The target is a NodB homology domain-containing protein from Mycobacterium.

Target sequence: MRPKITLTFDNGPTPGVTDRVLDTLARRGVAAIFFVVGENVSSVAGRRLLERTVREGHRIGNHSFSHGRPLGELSAAETVREISSTQEILDEFGDPDRYFRPWGTEGALDRRCLNRAAIDHLLARKHTCVLWNSVPRDWADPHGWVDRALADTRDRRHTVVVLHDLPTGAMEQLPLFLDALDDAGLEVTTDLPDDCVPIFRGAIRAPVDHLTAEIG

Starting minibinder: DEFEELIRLFGQFSDDQRPIKRNLRRYFQRRLEEFEESPRPNEDALEQIIRRAIRQFRQIYHGIN

Co-folded model of the target and the binder:
């Protein structure tokens, strides 16, 4: 069995960066999942990039509207607005899984990621909550992240790596990473392993208490 | 105001993050140059450039911290 990797890109779309990521992915014939920030898709340029992303066969997901503070630090009303405002945009593309990805600090899976309001909203609105298992810190180490990401794949059957299509310089290394994945025999897929999907289409599939701020 | 917030965010990166700060500054400067070269510049376009820069700095800063 070939080990698998799912490429995910958070915090875009970013004009001048996401374009090049999409070009690189197309050149190698691979698909990925893009978790977008609603404010970034509210501009003409950002919307065109989102449309291109879907048109070129990639999956899309919700990464809140502002990405200002983790959901665990928000009120219930702020939480619903952050998720629903972005989802209103994404629903135009009709992805039935309605992916939502939370975030904490530096990729940590902790109680800052979600709160009770987020859980209730994700269940009620049939979202799929998508986590990760590889954080190579591309935003902090634009020249060294590829080695970290490759190392993460060696002990896993299915890696879900978090990358960022941000203007840090990190995405200049994406072609090198993809070549290395091919050399190592990994299958690039948009499939997600069960342990990265604690909520699927509004149904809890694994515990979320460790990710939730207001556990009473 | 938003421009002052952007200046403050530039000051928050450590020395070990200078290549990232330089890339962000270059990106922001390039977007401003494209705005200035536009045949029909408008205030909404400039505001969007500034807001995007602030969001991107915050996202990278929070991911670091």
């Amino acid at each position: 069995m070939r080990p698998k990797i799912t490429l995910t890109f958070d915090n875009g779309p970013t004009p001048g960066v996401t374009d090049r990521v999409l070009d690189t992915l197309a050149r190698r014939g691979v698909a990925a999942i893009f978790f977008v920030v609603g404010e970034n898709v509210s501009s003409v340029a950002g919307r065109r990039l989102l449309e291109r992303t879907v048109r070129e066969g990639h999956r899309i997901g919700n990464h809140s509207f502002s990405h200002g503070r983790p959901l665990g630090e928000l009120s219930a009303a702020e939480t619903v607005r952050e998720i629903s405002s972005t989802q209103e945009i994404l629903d135009e593309f009709g992805d039935p899984d309605r992916y939502f990805r939370p975030w904490g600090t530096e990729g940590a899976l902790d109680r800052r990621c979600l709160n009770r309001a987020a859980i209730d909203h994700l269940l009620a609105r049939k979202h799929t909550c998508v986590l990760w298992n590889s954080v190579p810190r591309d935003w902090a180490d634009p020249h060294g992240w590829v080695d970290r990401a490759l190392a993460d794949t060696r002990d896993r059957r299915h890696t879900v790596v978090v990358l960022h299509d941000l203007p840090t310089g990190a995405m200049e290394q994406l072609p090198l990473f993809l070549d290395a994945l091919d050399d190592a025999g990994l299958e690039v897929t948009t499939d997600l392993p069960d342990d990265c999907v604690p909520i699927f289409r509004g149904a809890i599939r694994a515990p979320v208490d460790h990710l939730t701020a207001e556990i009473g | 105001d938003e421009f002052e917030e952007l200046i403050r965010l530039f000051g928050q990166f450590s020395d070990d993050q200078r290549p990232i700060k330089r890339n962000l500054r270059r990106y922001f400067q390039r977007r401003l140059e494209e705005f200035e070269e536009s045949p029909r510049p408008n205030e909404d376009a400039l505001e969007q450039i500034i807001r995007r820069a602030i969001r991107q700095f915050r996202q990278i800063y929070h991911g670091i911290n």

The structures are models, and every binding outcome is a prediction drawn from them rather than a measurement.

With R52K+R55L in the binder, predicted binding is weaker than for the baseline, the best design so far. Both positions lie in helix 3. R52 only grazes target P15 and S43, whereas R55 forms a salt bridge with target E39 and a hydrogen bond to N40. Leucine can make neither, a plausible cost, but the mutant cannot be placed reliably and neither mutation is tested alone.

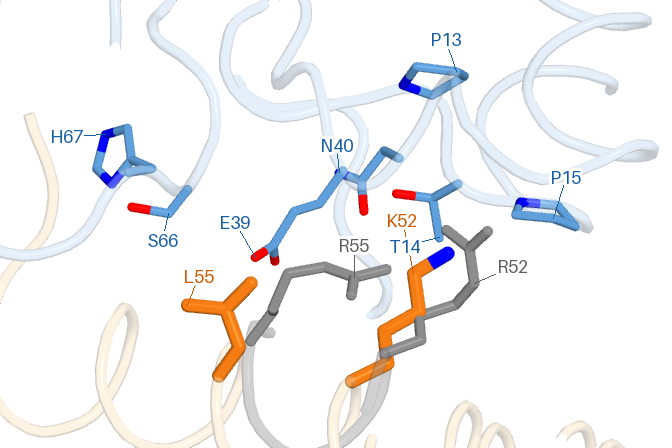
R52K+R55L near target P15, E39 and N40, with old side chains in gray, new ones in orange and target residues in blue. Here and below, any dashes link polar atoms that lie close in one sampled model; only those that persist from model to model count as bonds in the text.

The next mutant carries L24E in helix 2, and the predicted outcome is a large decline. L24 rests against target P167, a nonpolar contact. The mutant's position on the target is uncertain, but a charged carboxylate is probably a poor partner for the proline ring.

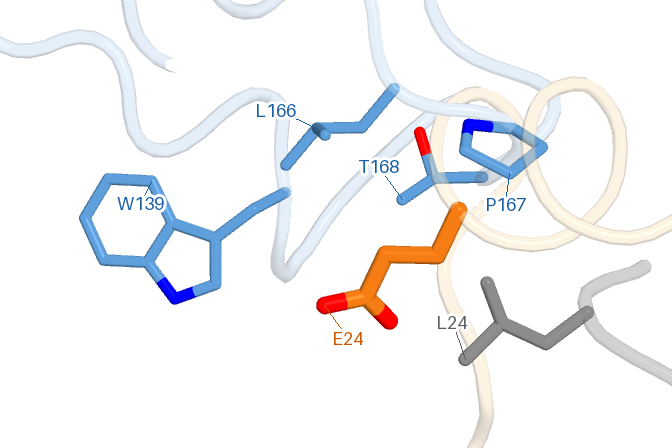
L24E laid onto the baseline's pose, with target W139, L166, P167 and T168.

For Q56R, the modelled interface is far worse than the baseline's. Q56 reaches the same target P167 from helix 3. No dependable pose emerges for the mutant, so it is only an inference that the longer, charged arginine fits badly here.

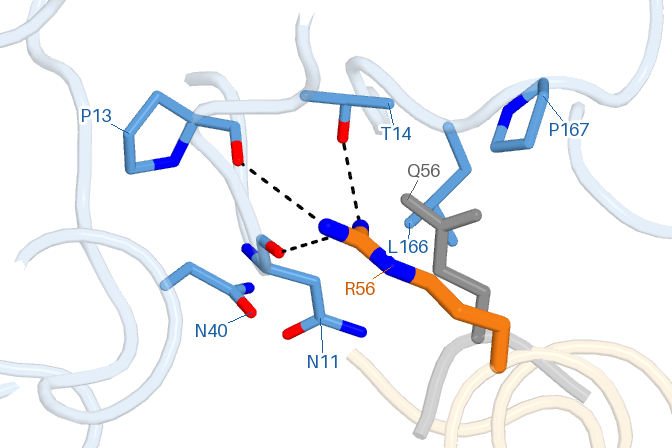
Q56R with target T14, N40, L166 and P167.

With Y27H+Q56Y in place, binding is expected to be weaker than for the baseline. Y27, in helix 2, lies against target T14 and P167 and hydrogen-bonds to the P15 backbone. The pair shrinks this ring and adds a bulky one at 56, altering two neighbors of target P167 at once. The resulting pose is too uncertain to show which matters.

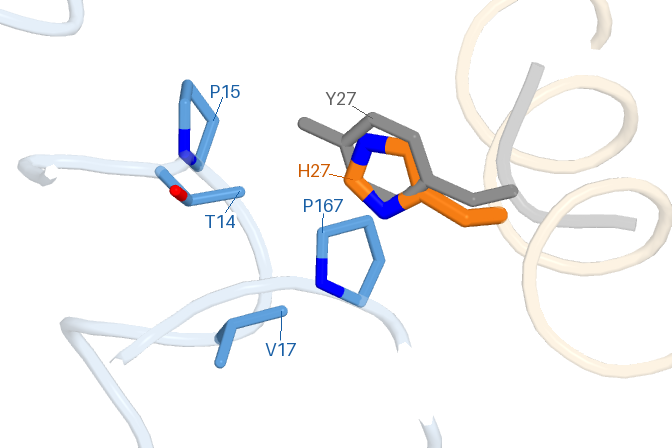
Y27H with target T14, P15, V17 and P167.

The binder next takes E2L+I20V, and the prediction is an improvement. Position 2, in helix 1, has no steady target contact either way. In helix 2, I20 touches target A140 and P142, while the smaller V20 touches P142 and T168. Binder R52 also gains a hydrogen bond to target N40, and Q56 meets target L166. Valine may let the helices settle better, though its effect is not isolated. Both mutations enter the baseline.

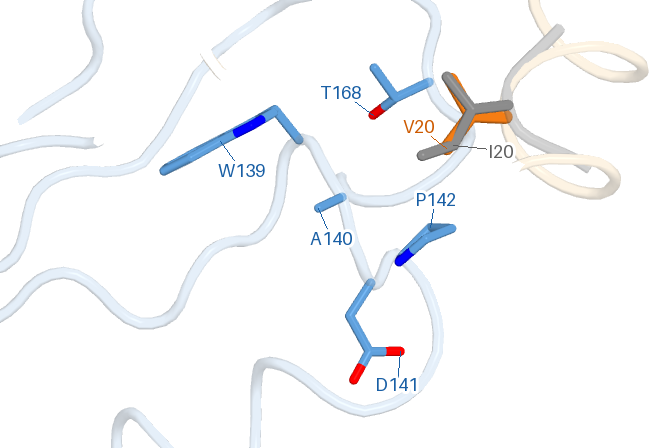
I20V with target A140, P142 and T168.

The interface computed for Y27N is far worse than the baseline's. Here Y27 covers target T14, P15 and P167 and bonds to the P15 backbone. Asparagine can still donate a hydrogen bond, but it is short and has no ring to lay against the prolines. That may explain the loss, although the mutant has no well-defined pose.

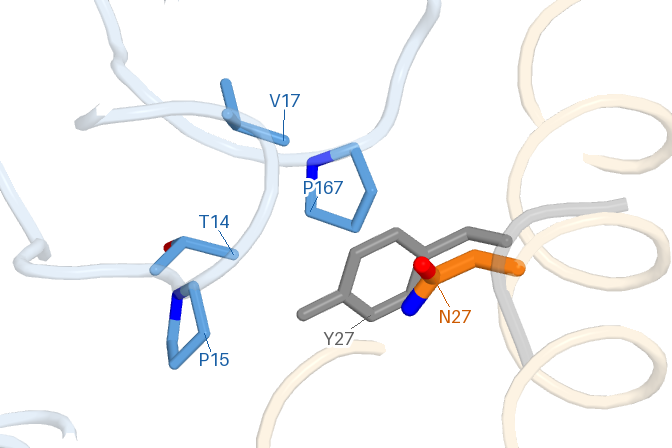
Y27N with target T14, P15, V17 and P167.

With N23L in helix 2, predicted binding is much weaker than for the baseline. N23 sits against target T168 and hydrogen-bonds to its backbone. Leucine is similar in size but cannot make that bond. The mutant's placement is unresolved, and the result suggests that the polar amide matters more than filling the space.

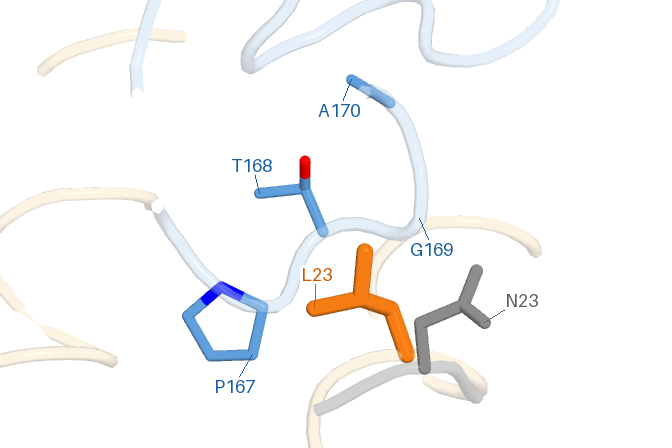
N23L laid onto the baseline's pose, with target P167, T168 and G169.

R55P brings a predicted decline. The salt bridge to target E39 and the hydrogen bond to N40 disappear, and proline hardly reaches either residue. Binder R52 also loses its bonds to target P13 and N40, and Q56 leaves target L166. Proline may distort helix 3, which would account for the spread of the damage.

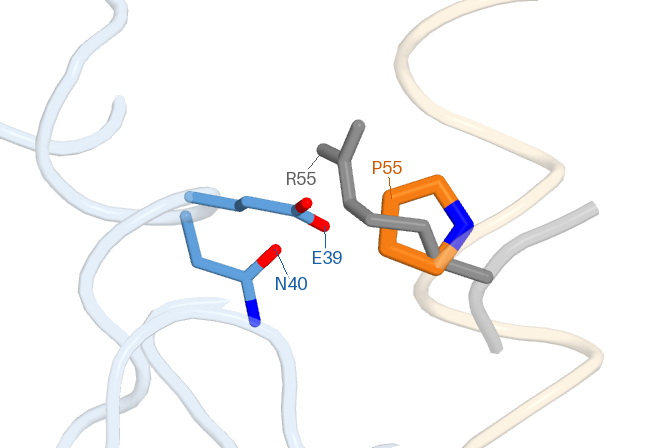
R55P with target E39 and N40.

For Q59D, in helix 3, the modelled interface is far better than the baseline's. Q59 simply lies against target N11 and H67, whereas D59 hydrogen-bonds to H67. A short carboxylate seems well placed to pair with the imidazole. Binder R58 gains a bond to the target H67 backbone, and the I64 backbone gains one to target N11. These apparently outweigh lost packing against target E39, W139 and P167. Q59D is kept.

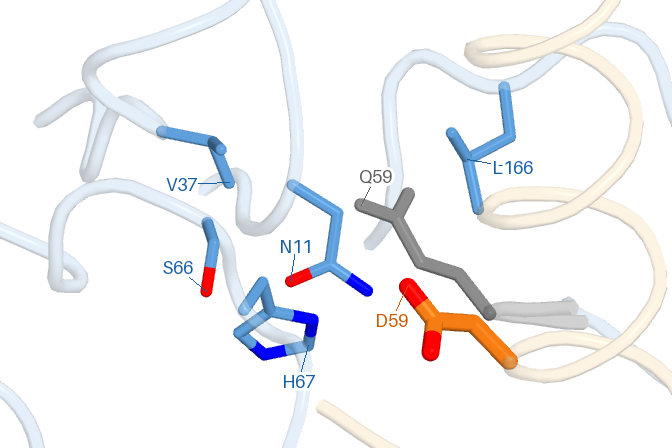
Q59D with target N11, S66, H67 and L166.

With P19N+Y27H in place, binding is predicted to be stronger than for the baseline. Position 19, in helix 2, only brushes the target before and after. H27 keeps a ring against target P167 but gives up tyrosine's contacts with T14, P15 and V17. Binder R31 now bonds to the P15 backbone, and Q56 shifts from target T14 and L166 to P167. The contacts do not clearly explain the gain or assign it to either mutation. Both carry forward. Histidine's acceptance here hints that Q56Y caused the earlier pair's trouble, though the background has changed.

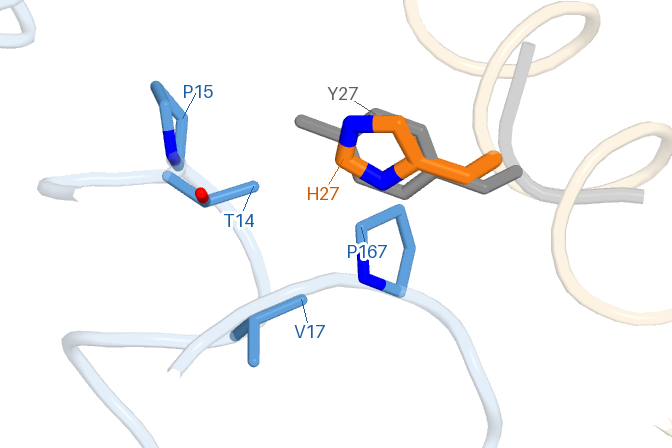
Y27H with target T14, P15, V17 and P167.

The next mutant is R52Q+N65S, and the expected outcome is an improvement. R52 only leans on target N40, while Q52 also hydrogen-bonds to N40 and the P13 backbone. At the binder's C-terminus, N65 bonds to target D10 and nestles among G104, W132, V162 and H164. The smaller S65 bonds to H164 instead, keeps backbone bonds to H67 and G104, and adds one to H63. Both new side chains find polar partners, so either could contribute. The pair joins the baseline.

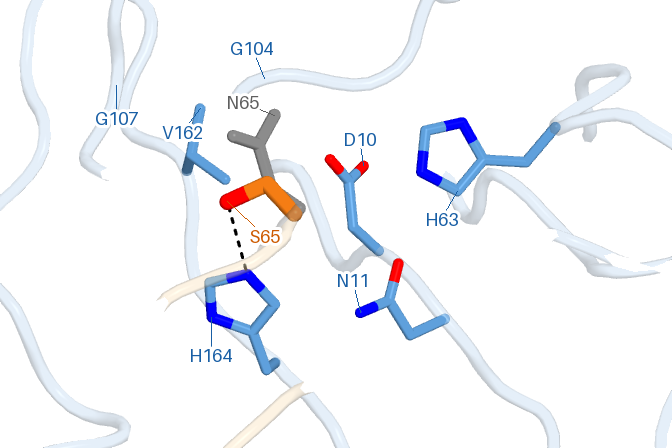
N65S with target D10, H63, G104, V162 and H164.

The interface predicted for V20S+I64Q is far worse than the baseline's. S20 gains a bond to the target W139 backbone but loses valine's contact with P142. Q64, in the C-terminal loop, keeps isoleucine's contact with target W103 and its backbone bond to N11. Elsewhere, binder R58 and S65 lose bonds to target H67, and I60 leaves target L166. Making two nonpolar positions polar probably costs more than the new hydrogen bonds return.

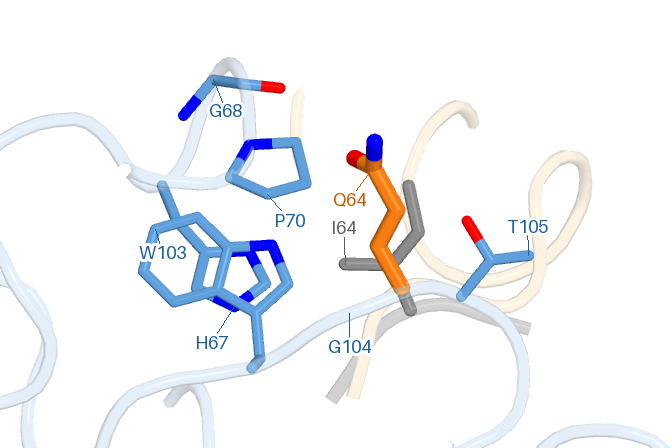
I64Q with target H67, W103, G104 and T105.

With N19E+S65N in place, predicted binding is about the same as for the baseline, which is retained. E19 reaches target P142 and hydrogen-bonds to H143, which N19 only skims. N65 trades serine's bond to target H164 for one to D10 and fills more of the pocket. The extra contacts bring no net gain. Either small polar residue may suit position 65, or the two mutations may offset each other.

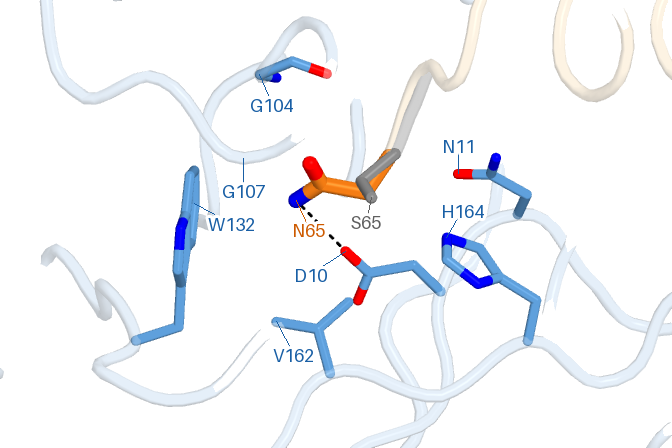
S65N with target D10, G104, W132, V162 and H164.

V20T+I64Y gives a predicted decline. Threonine has valine's shape but carries a hydroxyl, and it keeps target T168 while losing P142. Y64 stays against target W103 and extends to G68, R69 and P70. Meanwhile binder Q56 and I60 both leave target L166, and Q56 loses its bond to T14. The wider contact at 64 may come at the expense of helix 3, though neither mutation can be singled out.

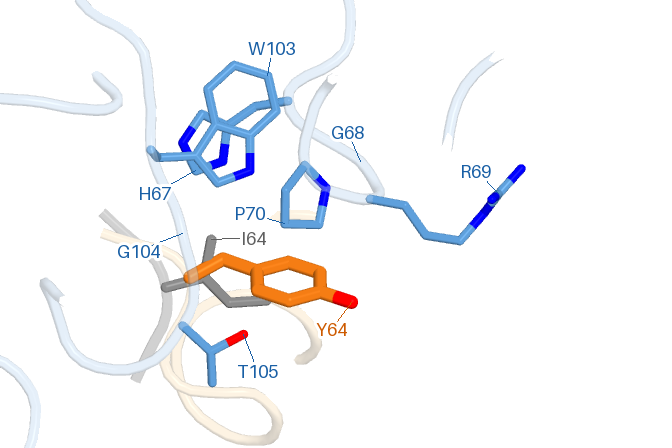
I64Y with target G68, R69, P70 and W103.

For H27M+S65G, the computed interface is far worse than the baseline's. M27 touches target G16 and P167 but cannot make the hydrogen bond that H27 forms with the P15 backbone in this baseline. G65 keeps only its backbone bond to target H63, losing H67, G104 and H164, and binder I64 loses its bond to target N11. A flexible glycine probably loosens the tail, and the missing ring and bond at 27 may add to the cost.

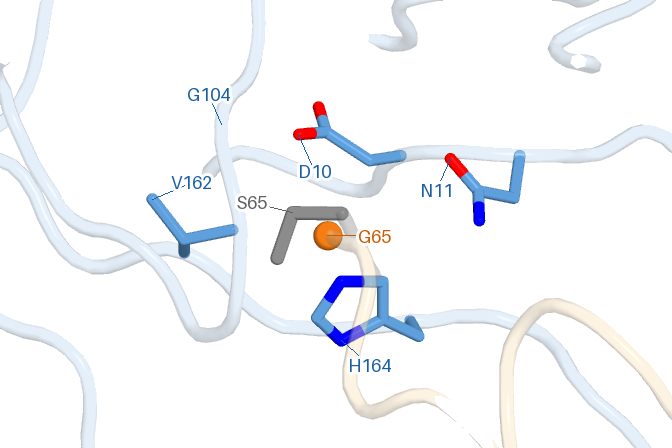
S65G with target D10, N11, G104 and H164.

With I60Y+S65R in place, binding is expected to be much weaker than for the baseline. I60, in helix 3, sits against target L166 and T168, while Y60 lies against W139 instead. R65 abandons all of serine's bonds and turns to target W103 and the G68 backbone. Binder R58 also loses its bond to target H67. Both replacements look too large for the original sites, but their shares of the loss are unknown.

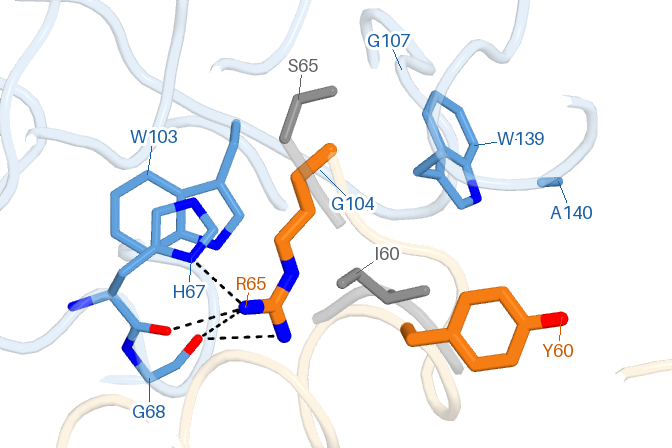
I60Y+S65R with target H67, G68, W103 and W139.

The best design overall carries E2L+P19N+I20V+Y27H+R52Q+Q59D+N65S. It is predicted to bind far better than the start, and its modelled interface is confident.

Final sequence: DLFEELIRLFGQFSDDQRNVKRNLRRHFQRRLEEFEESPRPNEDALEQIIRQAIRQFRDIYHGIS

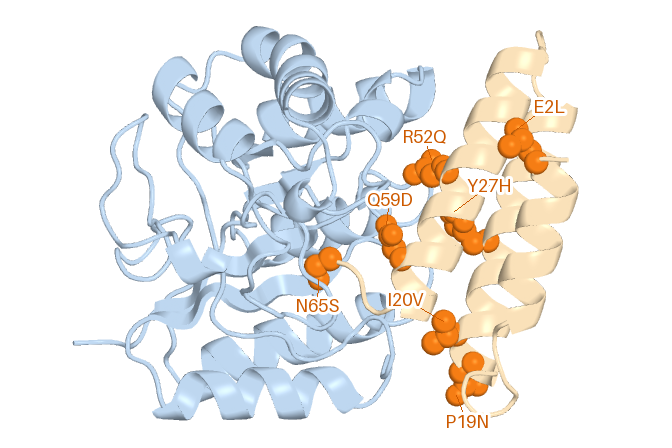
The whole final complex, with the target in pale blue, the binder in pale orange and side chains that differ from the start as orange spheres.

Around target L166, P167 and T168, the predictions favor moderate-sized nonpolar side chains at binder positions 20, 24 and 60, with V20 also reaching target P142. Polar residues border this patch: N23 bonds to the target T168 backbone and Q56 to target T14. Position 27 does best with a ring that can both cover target P167 and donate a hydrogen bond, as histidine and tyrosine can.

Along helix 3, the predictions favor Q52 and R55 facing target N40 and E39, and above all a short acid at 59 for target H67, the one mutation that gives a large predicted gain alone. In the tail, they favor I64 against target W103 and a small polar residue at 65, serine or asparagine, in the pocket by target D10 and H164.

The mutations to avoid on single-mutant evidence are an acid at 24, leucine at 23, asparagine at 27, proline at 55 and arginine at 56. Tested only in pairs, and so less certainly harmful, are hydroxyl side chains at 20, methionine at 27, leucine at 55, tyrosine at 56, 60 or 64, glutamine at 64, and glycine or arginine at 65.